Q: The serine that carries an acyl carrier protein's phosphopantetheine arm sits within this binding site. How do swaps in a nanobody fare against it?
Target, a Streptomyces acyl carrier protein: MTNVDMRISDILTGKLDVDPADVTPGASFEDLGLDSLAIVEFTEILQETFEVTFTDDDVSEVDSLADVSTLLRRRGVDV
Starting nanobody: DVQLVESGGGSVQAGGSLRLSCAASGRTDSIDVMAWFRQAPGKEREFVVAINRESGRTSYADSVKGRFTISVDNAKDTVYLQMNSLKPEDTAVYYCAAIIRENRGALFYYYWGLGTQVTVSS

Structure prediction before any mutation:
Amino acid sequence: MTNVDMRISDILTGKLDVDPADVTPGASFEDLGLDSLAIVEFTEILQETFEVTFTDDDVSEVDSLADVSTLLRRRGVDV
Amino acid sequence: DVQLVESGGGSVQAGGSLRLSCAASGRTDSIDVMAWFRQAPGKEREFVVAINRESGRTSYADSVKGRFTISVDNAKDTVYLQMNSLKPEDTAVYYCAAIIRENRGALFYYYWGLGTQVTVSS
Repeated sequence: MTNVDMRISDILTGKLDVDPADVTPGASFEDLGLDSLAIVEFTEILQETFEVTFTDDDVSEVDSLADVSTLLRRRGVDV
Repeated sequence: DVQLVESGGGSVQAGGSLRLSCAASGRTDSIDVMAWFRQAPGKEREFVVAINRESGRTSYADSVKGRFTISVDNAKDTVYLQMNSLKPEDTAVYYCAAIIRENRGALFYYYWGLGTQVTVSS
């Protein structure tokens, strides 16, 4: 697990009460048990934590945790 | 589609209060979350607060906790933001936003209002 992936997992398990066993790269937000408000919370925590601002185009293609990791790396977040 | 119309903005002195409203129309039975964002001049849009309409669960940005309260009237498809103890740094255009049930799983998909100006003078 990369540094970025570990930080994403910590947000999910620590702040959003996601079961660590469900945190896999292919997991959708539905697989993680996140309702629409939790997805809003996750999004805002990601932007604050990694000091990035996502555009509508950035997020339109994000369906899984692997996609989140890819988006962050494209925005210059390195491991 | 969903239309969102904000109202209640204006100018107040620091320490004052304002109450914003956001009335939704269109496919309002599909709205899952209603939220407020704000954007101050020269800054990026920032999250203020959101509410899940079904559960009533809320999430507040740390900068507004204890001062702002969101509520919803589901019969009127309207969300309210009570803003107390206002500070000059609360000056911004406040936007209402909504997440539709069919967009569940999308990371940032929102319908947006046009915004209402809030100005807080010292």

A: That serine is the target's S36. All structures and outcomes here come from computation, and none has been checked by experiment. Numbering is sequential along each chain, not an antibody scheme.

Q: In the nanobody's CDR3, L107 lies against target F29, I39, V59 and V62. What does L107A do?

A: It is expected to enhance affinity greatly and becomes the baseline. The pose shifts: A107 meets target S60, while nanobody I99 reaches target V40 and framework F37 reaches target E44. Leucine's bulk may have blocked this better seating.

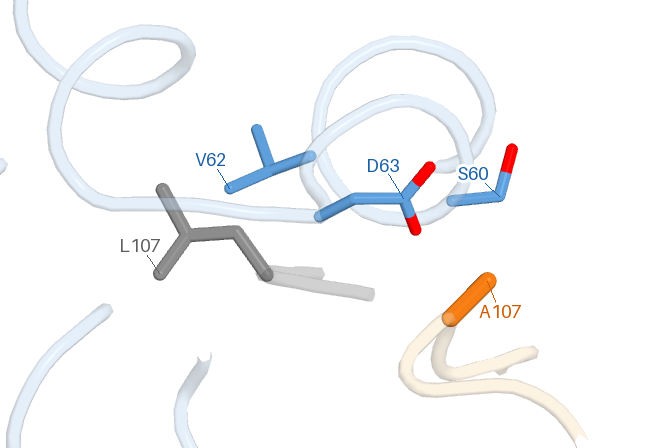
L107A near target S60, V62 and D63, with the old binder overlaid on the new pose (old side chain gray, new orange, target blue). Dashes in these pictures mark polar contacts in a single prediction; some don't hold up in repeat predictions, and the text doesn't count them.

Q: In CDR2, R57 touches target L37 and forms salt bridges with D35 and E41, while T58 grazes L37. What about R57F with T58L?

A: The pair is expected to reduce affinity sharply. No reliable pose emerges, so neither swap can be singled out.

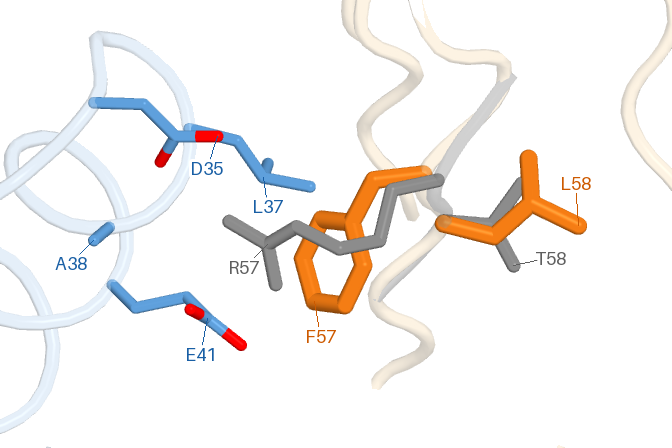
R57F and T58L overlaid on the earlier pose, by target D35, L37, A38 and E41.

Q: CDR3's F108 now rests on target S36 and I39. And F108L?

A: This design is expected to enhance affinity and takes over as baseline. L108 keeps both contacts and adds V40, and nanobody R101 hydrogen-bonds to the target's L34 backbone. A branched side chain probably fits this helix better than a flat ring.

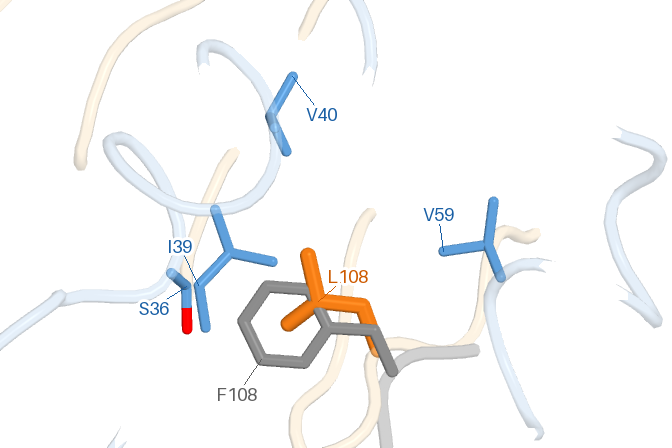
F108L with target S36, I39, V40 and V59.

Q: R57 still pairs with target D35 and E41. What happens with R57S?

A: Predicted affinity hardly moves, so R57 stays. Serine only brushes L37, suggesting that those salt bridges contribute little overall.

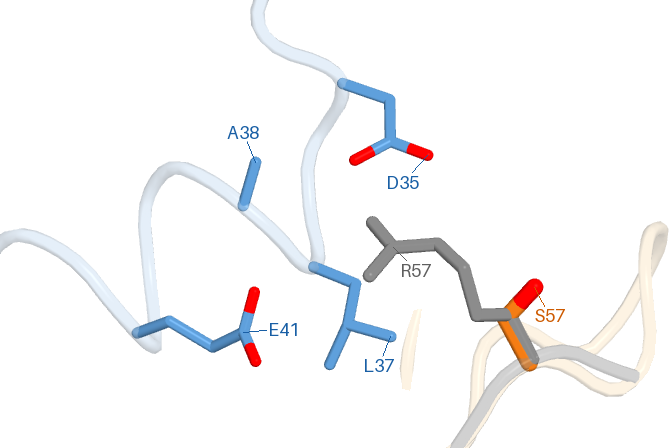
R57S with target D35, L37, A38 and E41.

Q: CDR1's V33 touches target S36 and L37, and CDR2's S59 hydrogen-bonds to target E41. How do V33H and S59D fare?

A: Together they are expected to reduce affinity severely, and the pose is uncertain. Histidine may crowd the helix, or aspartate may repel E41.

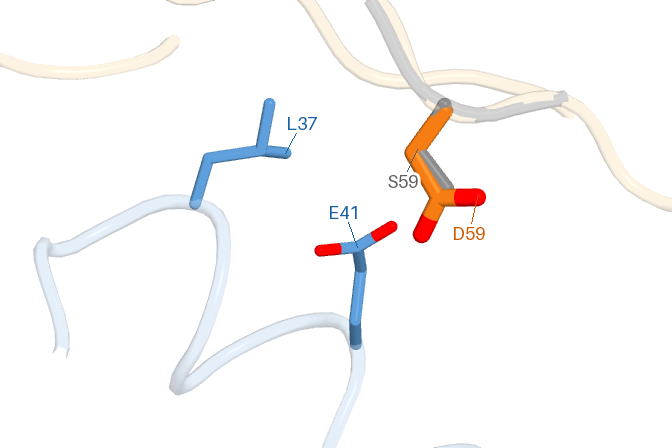
S59D overlaid on the earlier pose, near target L37 and E41.

Q: In CDR3, G105 skims target D63 and A107 touches S60. What of G105K with A107S?

A: A large drop in affinity is expected. Lysine might seem suited to an acidic neighbor, but there is no dependable pose to explain the result.

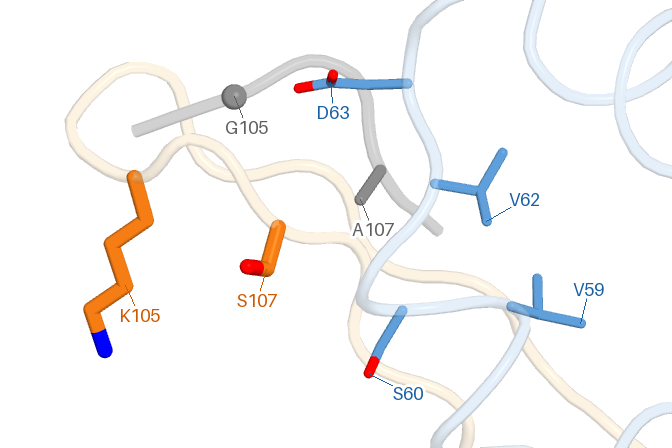
A107S and G105K overlaid on the earlier pose, near target V59, S60, V62 and D63.

Q: CDR1's D29 has no lasting contact, while CDR2's N52 hydrogen-bonds to target D35 and touches L37. What about D29S with N52L?

A: They are expected to enhance affinity, and both join the baseline. S29 stays clear of the target, and L52 keeps the L37 contact without the hydrogen bond. Hydrophobic packing may help, as may shedding a negative charge against an acidic target.

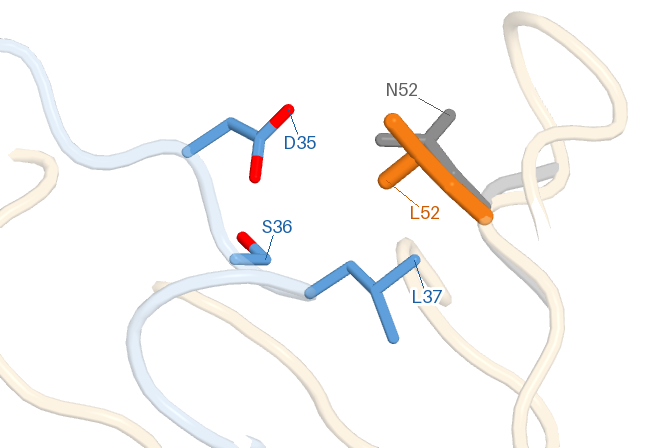
N52L with target D35, S36 and L37.

Q: V33 sits against target S36 and L37. What does V33L bring?

A: It is expected to reduce affinity substantially. Leucine reaches target V40 too, but nanobody I99 loses that contact and R57 loses its bridge to target E41. The longer side chain probably disturbs a snug fit.

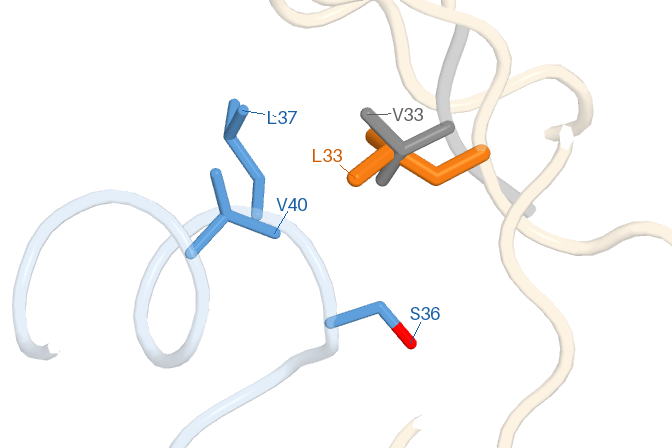
V33L with target S36, L37 and V40.

Q: In CDR3, I99 contacts target V40 and R104 grazes E30. And I99L with R104G?

A: This design is expected to reduce affinity. L99 scarcely reaches V40, G104 has no stable contact, and nanobody R101 trades the target's L34 backbone for S36. Isoleucine's shape may matter, though the swaps cannot be separated.

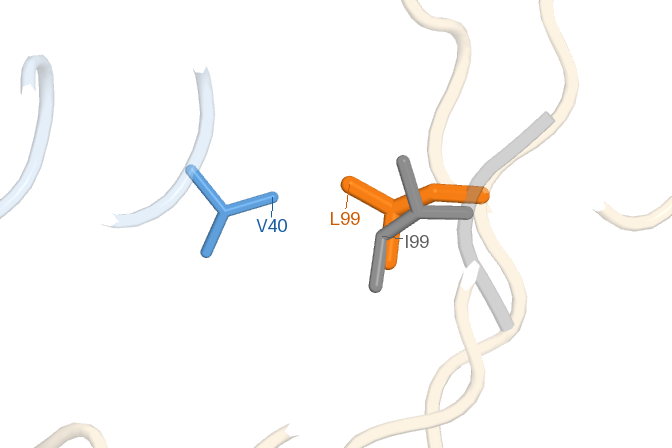
I99L beside target V40.

Q: L52 leans on target L37. How does L52W compare?

A: Expected affinity falls steeply. Tryptophan spreads across target D35, S36 and L37, while nanobody R57 loses its bridge to E41. Despite the added contacts, the ring is probably too bulky here.

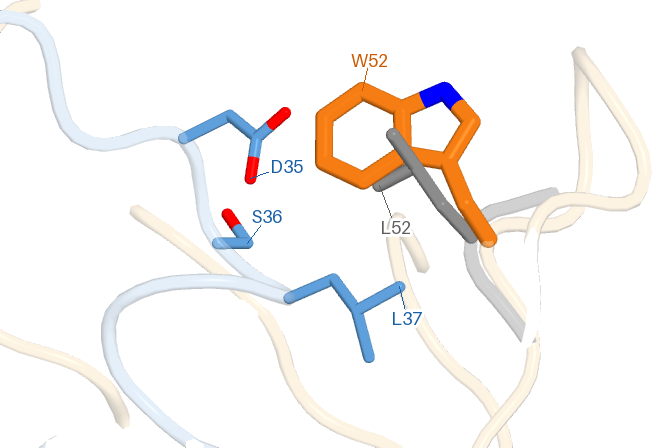
L52W with target D35, S36 and L37.

Q: T58 lies just within reach of target L37. What about T58I?

A: Affinity is expected to stay about level, and the baseline stands. I58 remains peripheral. Nanobody L52 gains contact with target D35, while nanobody D32 loses its hydrogen bond to S36.

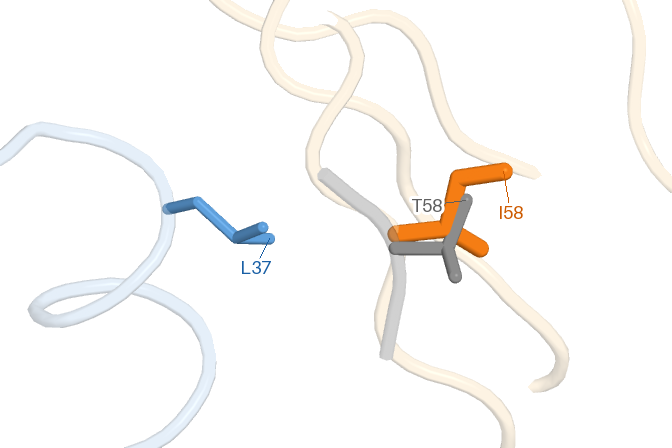
T58I beside target L37.

Q: In CDR3, R101 bonds to the target's L34 backbone and A106 brushes D63. What follows from R101E with A106L?

A: They are expected to reduce affinity greatly. L106 nestles among target F29, F42, V59 and V62, but E101 loses its hold, and nanobody I99, L108 and Y109 each lose a contact. Leucine may displace the loop, or the acidic target may repel glutamate.

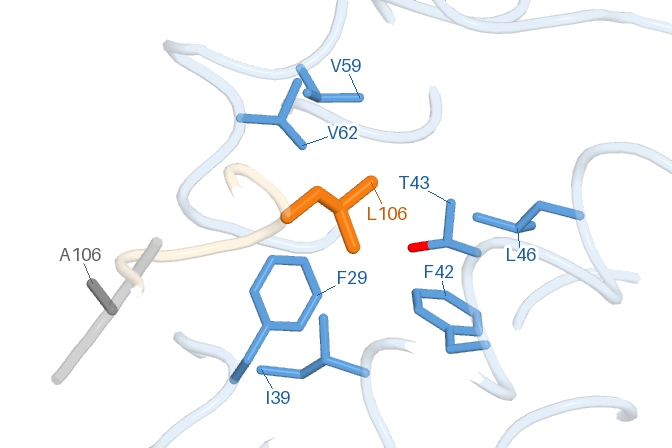
A106L among target F29, I39, F42, T43, L46, V59 and V62, with the old binder overlaid on the new pose.

Q: CDR3's A107 and Y109 both touch target S60. And A107Q with Y109T?

A: Lower affinity is expected. Q107 hydrogen-bonds to target D63 and the S60 backbone, but T109 loses contact and nanobody Y110 leaves target V59. The new bonds apparently do not repay the lost packing.

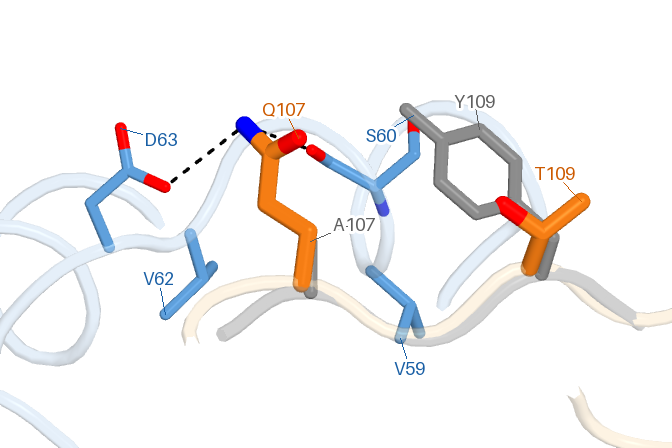
A107Q and Y109T with target V59, S60, V62 and D63.

Q: L52 meets target L37, and S59 bonds to E41. How do L52T and S59G fare?

A: These swaps are expected to reduce affinity. T52 still touches L37, but G59 cannot make the side-chain hydrogen bond, and nanobody R57 also releases E41. Leaving that glutamate without either partner may be the cost.

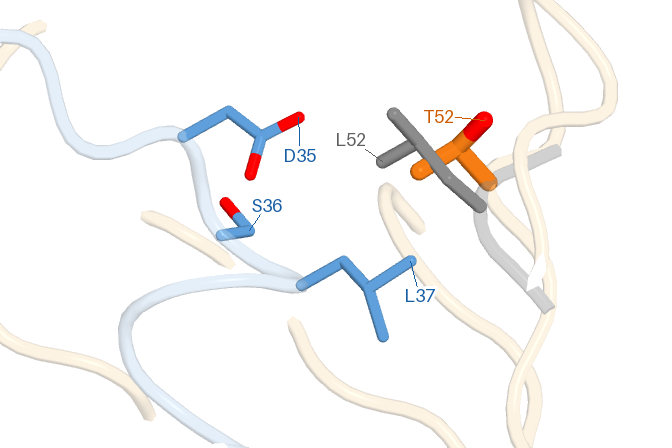
L52T with target D35, S36 and L37.

Q: In CDR3, E102 has no settled contact and A106 skims target D63. What about E102I with A106G?

A: The pair is expected to enhance affinity and forms the new baseline. I102 takes over target S60 from A107, G106 lightly touches target F29, I39, V62 and D63, and nanobody N103 hydrogen-bonds to D63. Less negative charge or a more flexible loop could explain the gain.

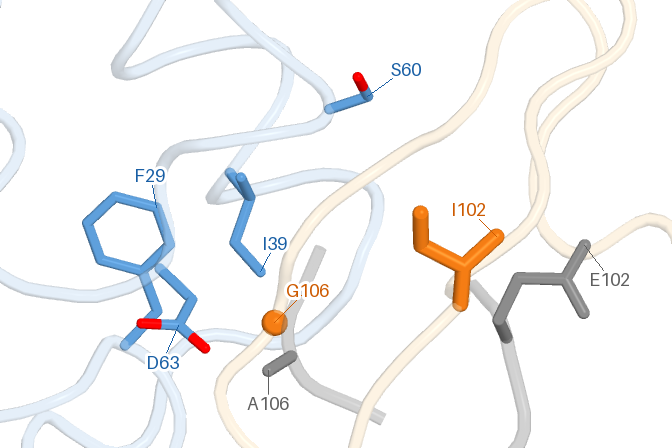
A106G and E102I with target F29, I39, S60 and D63.

Q: L108 now contacts target I39 and V40. What does the reversal L108F do?

A: It is expected to reduce affinity by a wide margin. The ring adds target S36, but nanobody N103 loses packing against D63 and G105 loses its backbone bond to target E30. Phenylalanine probably nudges the loop out of place.

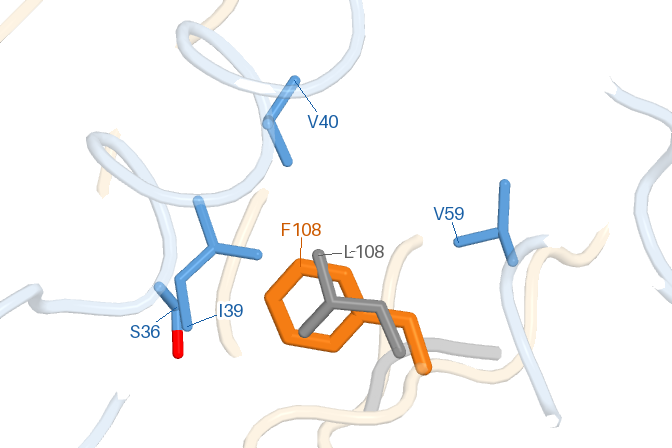
L108F with target S36, I39, V40 and V59.

Q: L52 touches target D35 and L37, and G105 makes backbone hydrogen bonds with F29 and E30. And L52D with G105D?

A: Little change in affinity is expected, so neither is kept. D52 still touches L37, and D105 keeps the backbone bonds and adds contacts with S28 and D63. Both sit near like charges, D52 by target D35 and D105 by E30 and D63. Nanobody R101 regains its bond to target L34, but the contacts do not fully explain this tolerance.

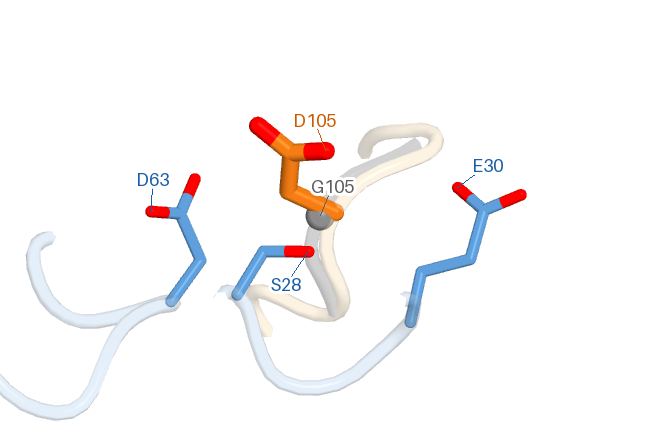
G105D with target S28, E30 and D63.

Q: Which design is best overall?

A: The one carrying D29S, N52L, E102I, A106G, L107A and F108L. It has a confidently modelled interface and is expected to enhance affinity greatly over the start.
Final nanobody: DVQLVESGGGSVQAGGSLRLSCAASGRTSSIDVMAWFRQAPGKEREFVVAILRESGRTSYADSVKGRFTISVDNAKDTVYLQMNSLKPEDTAVYYCAAIIRINRGGALYYYWGLGTQVTVSS

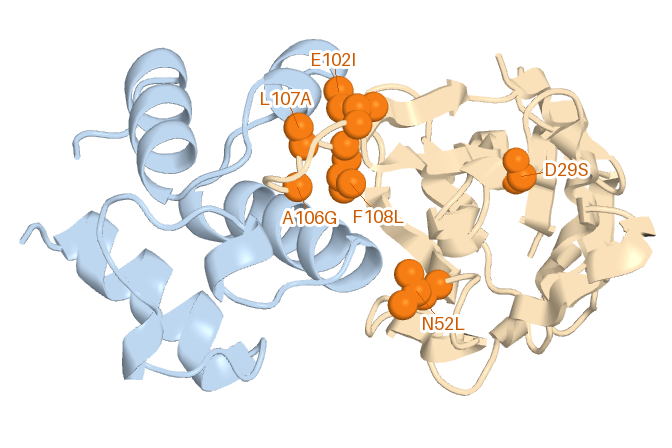
The final complex, with the target pale blue, the nanobody pale orange and changed side chains as orange spheres.

Q: What does this target want from a binder?

A: The predictions favor modest aliphatic side chains against the target's S36, L37, I39 and V40: nanobody V33, L52, I99 and L108, with framework F47 alongside. They also favor a compact CDR3 tip, with alanine at 107 and possibly glycine at 106, where G105 bonds to the target's F29 and E30 backbone.

Polar partners line the rim in the model: nanobody D32 meets target S36, S59 meets E41, N103 meets D63, R104 meets E30, and R45 and W112 meet D56. Charge matching alone is a weak guide, since R57 can give way to serine and the paired aspartates at 52 and 105 are tolerated.

The clearest things to avoid are leucine at 33 or 107, tryptophan at 52 and phenylalanine at 108. On this surface, a larger side chain can touch more of the target and still lower predicted affinity.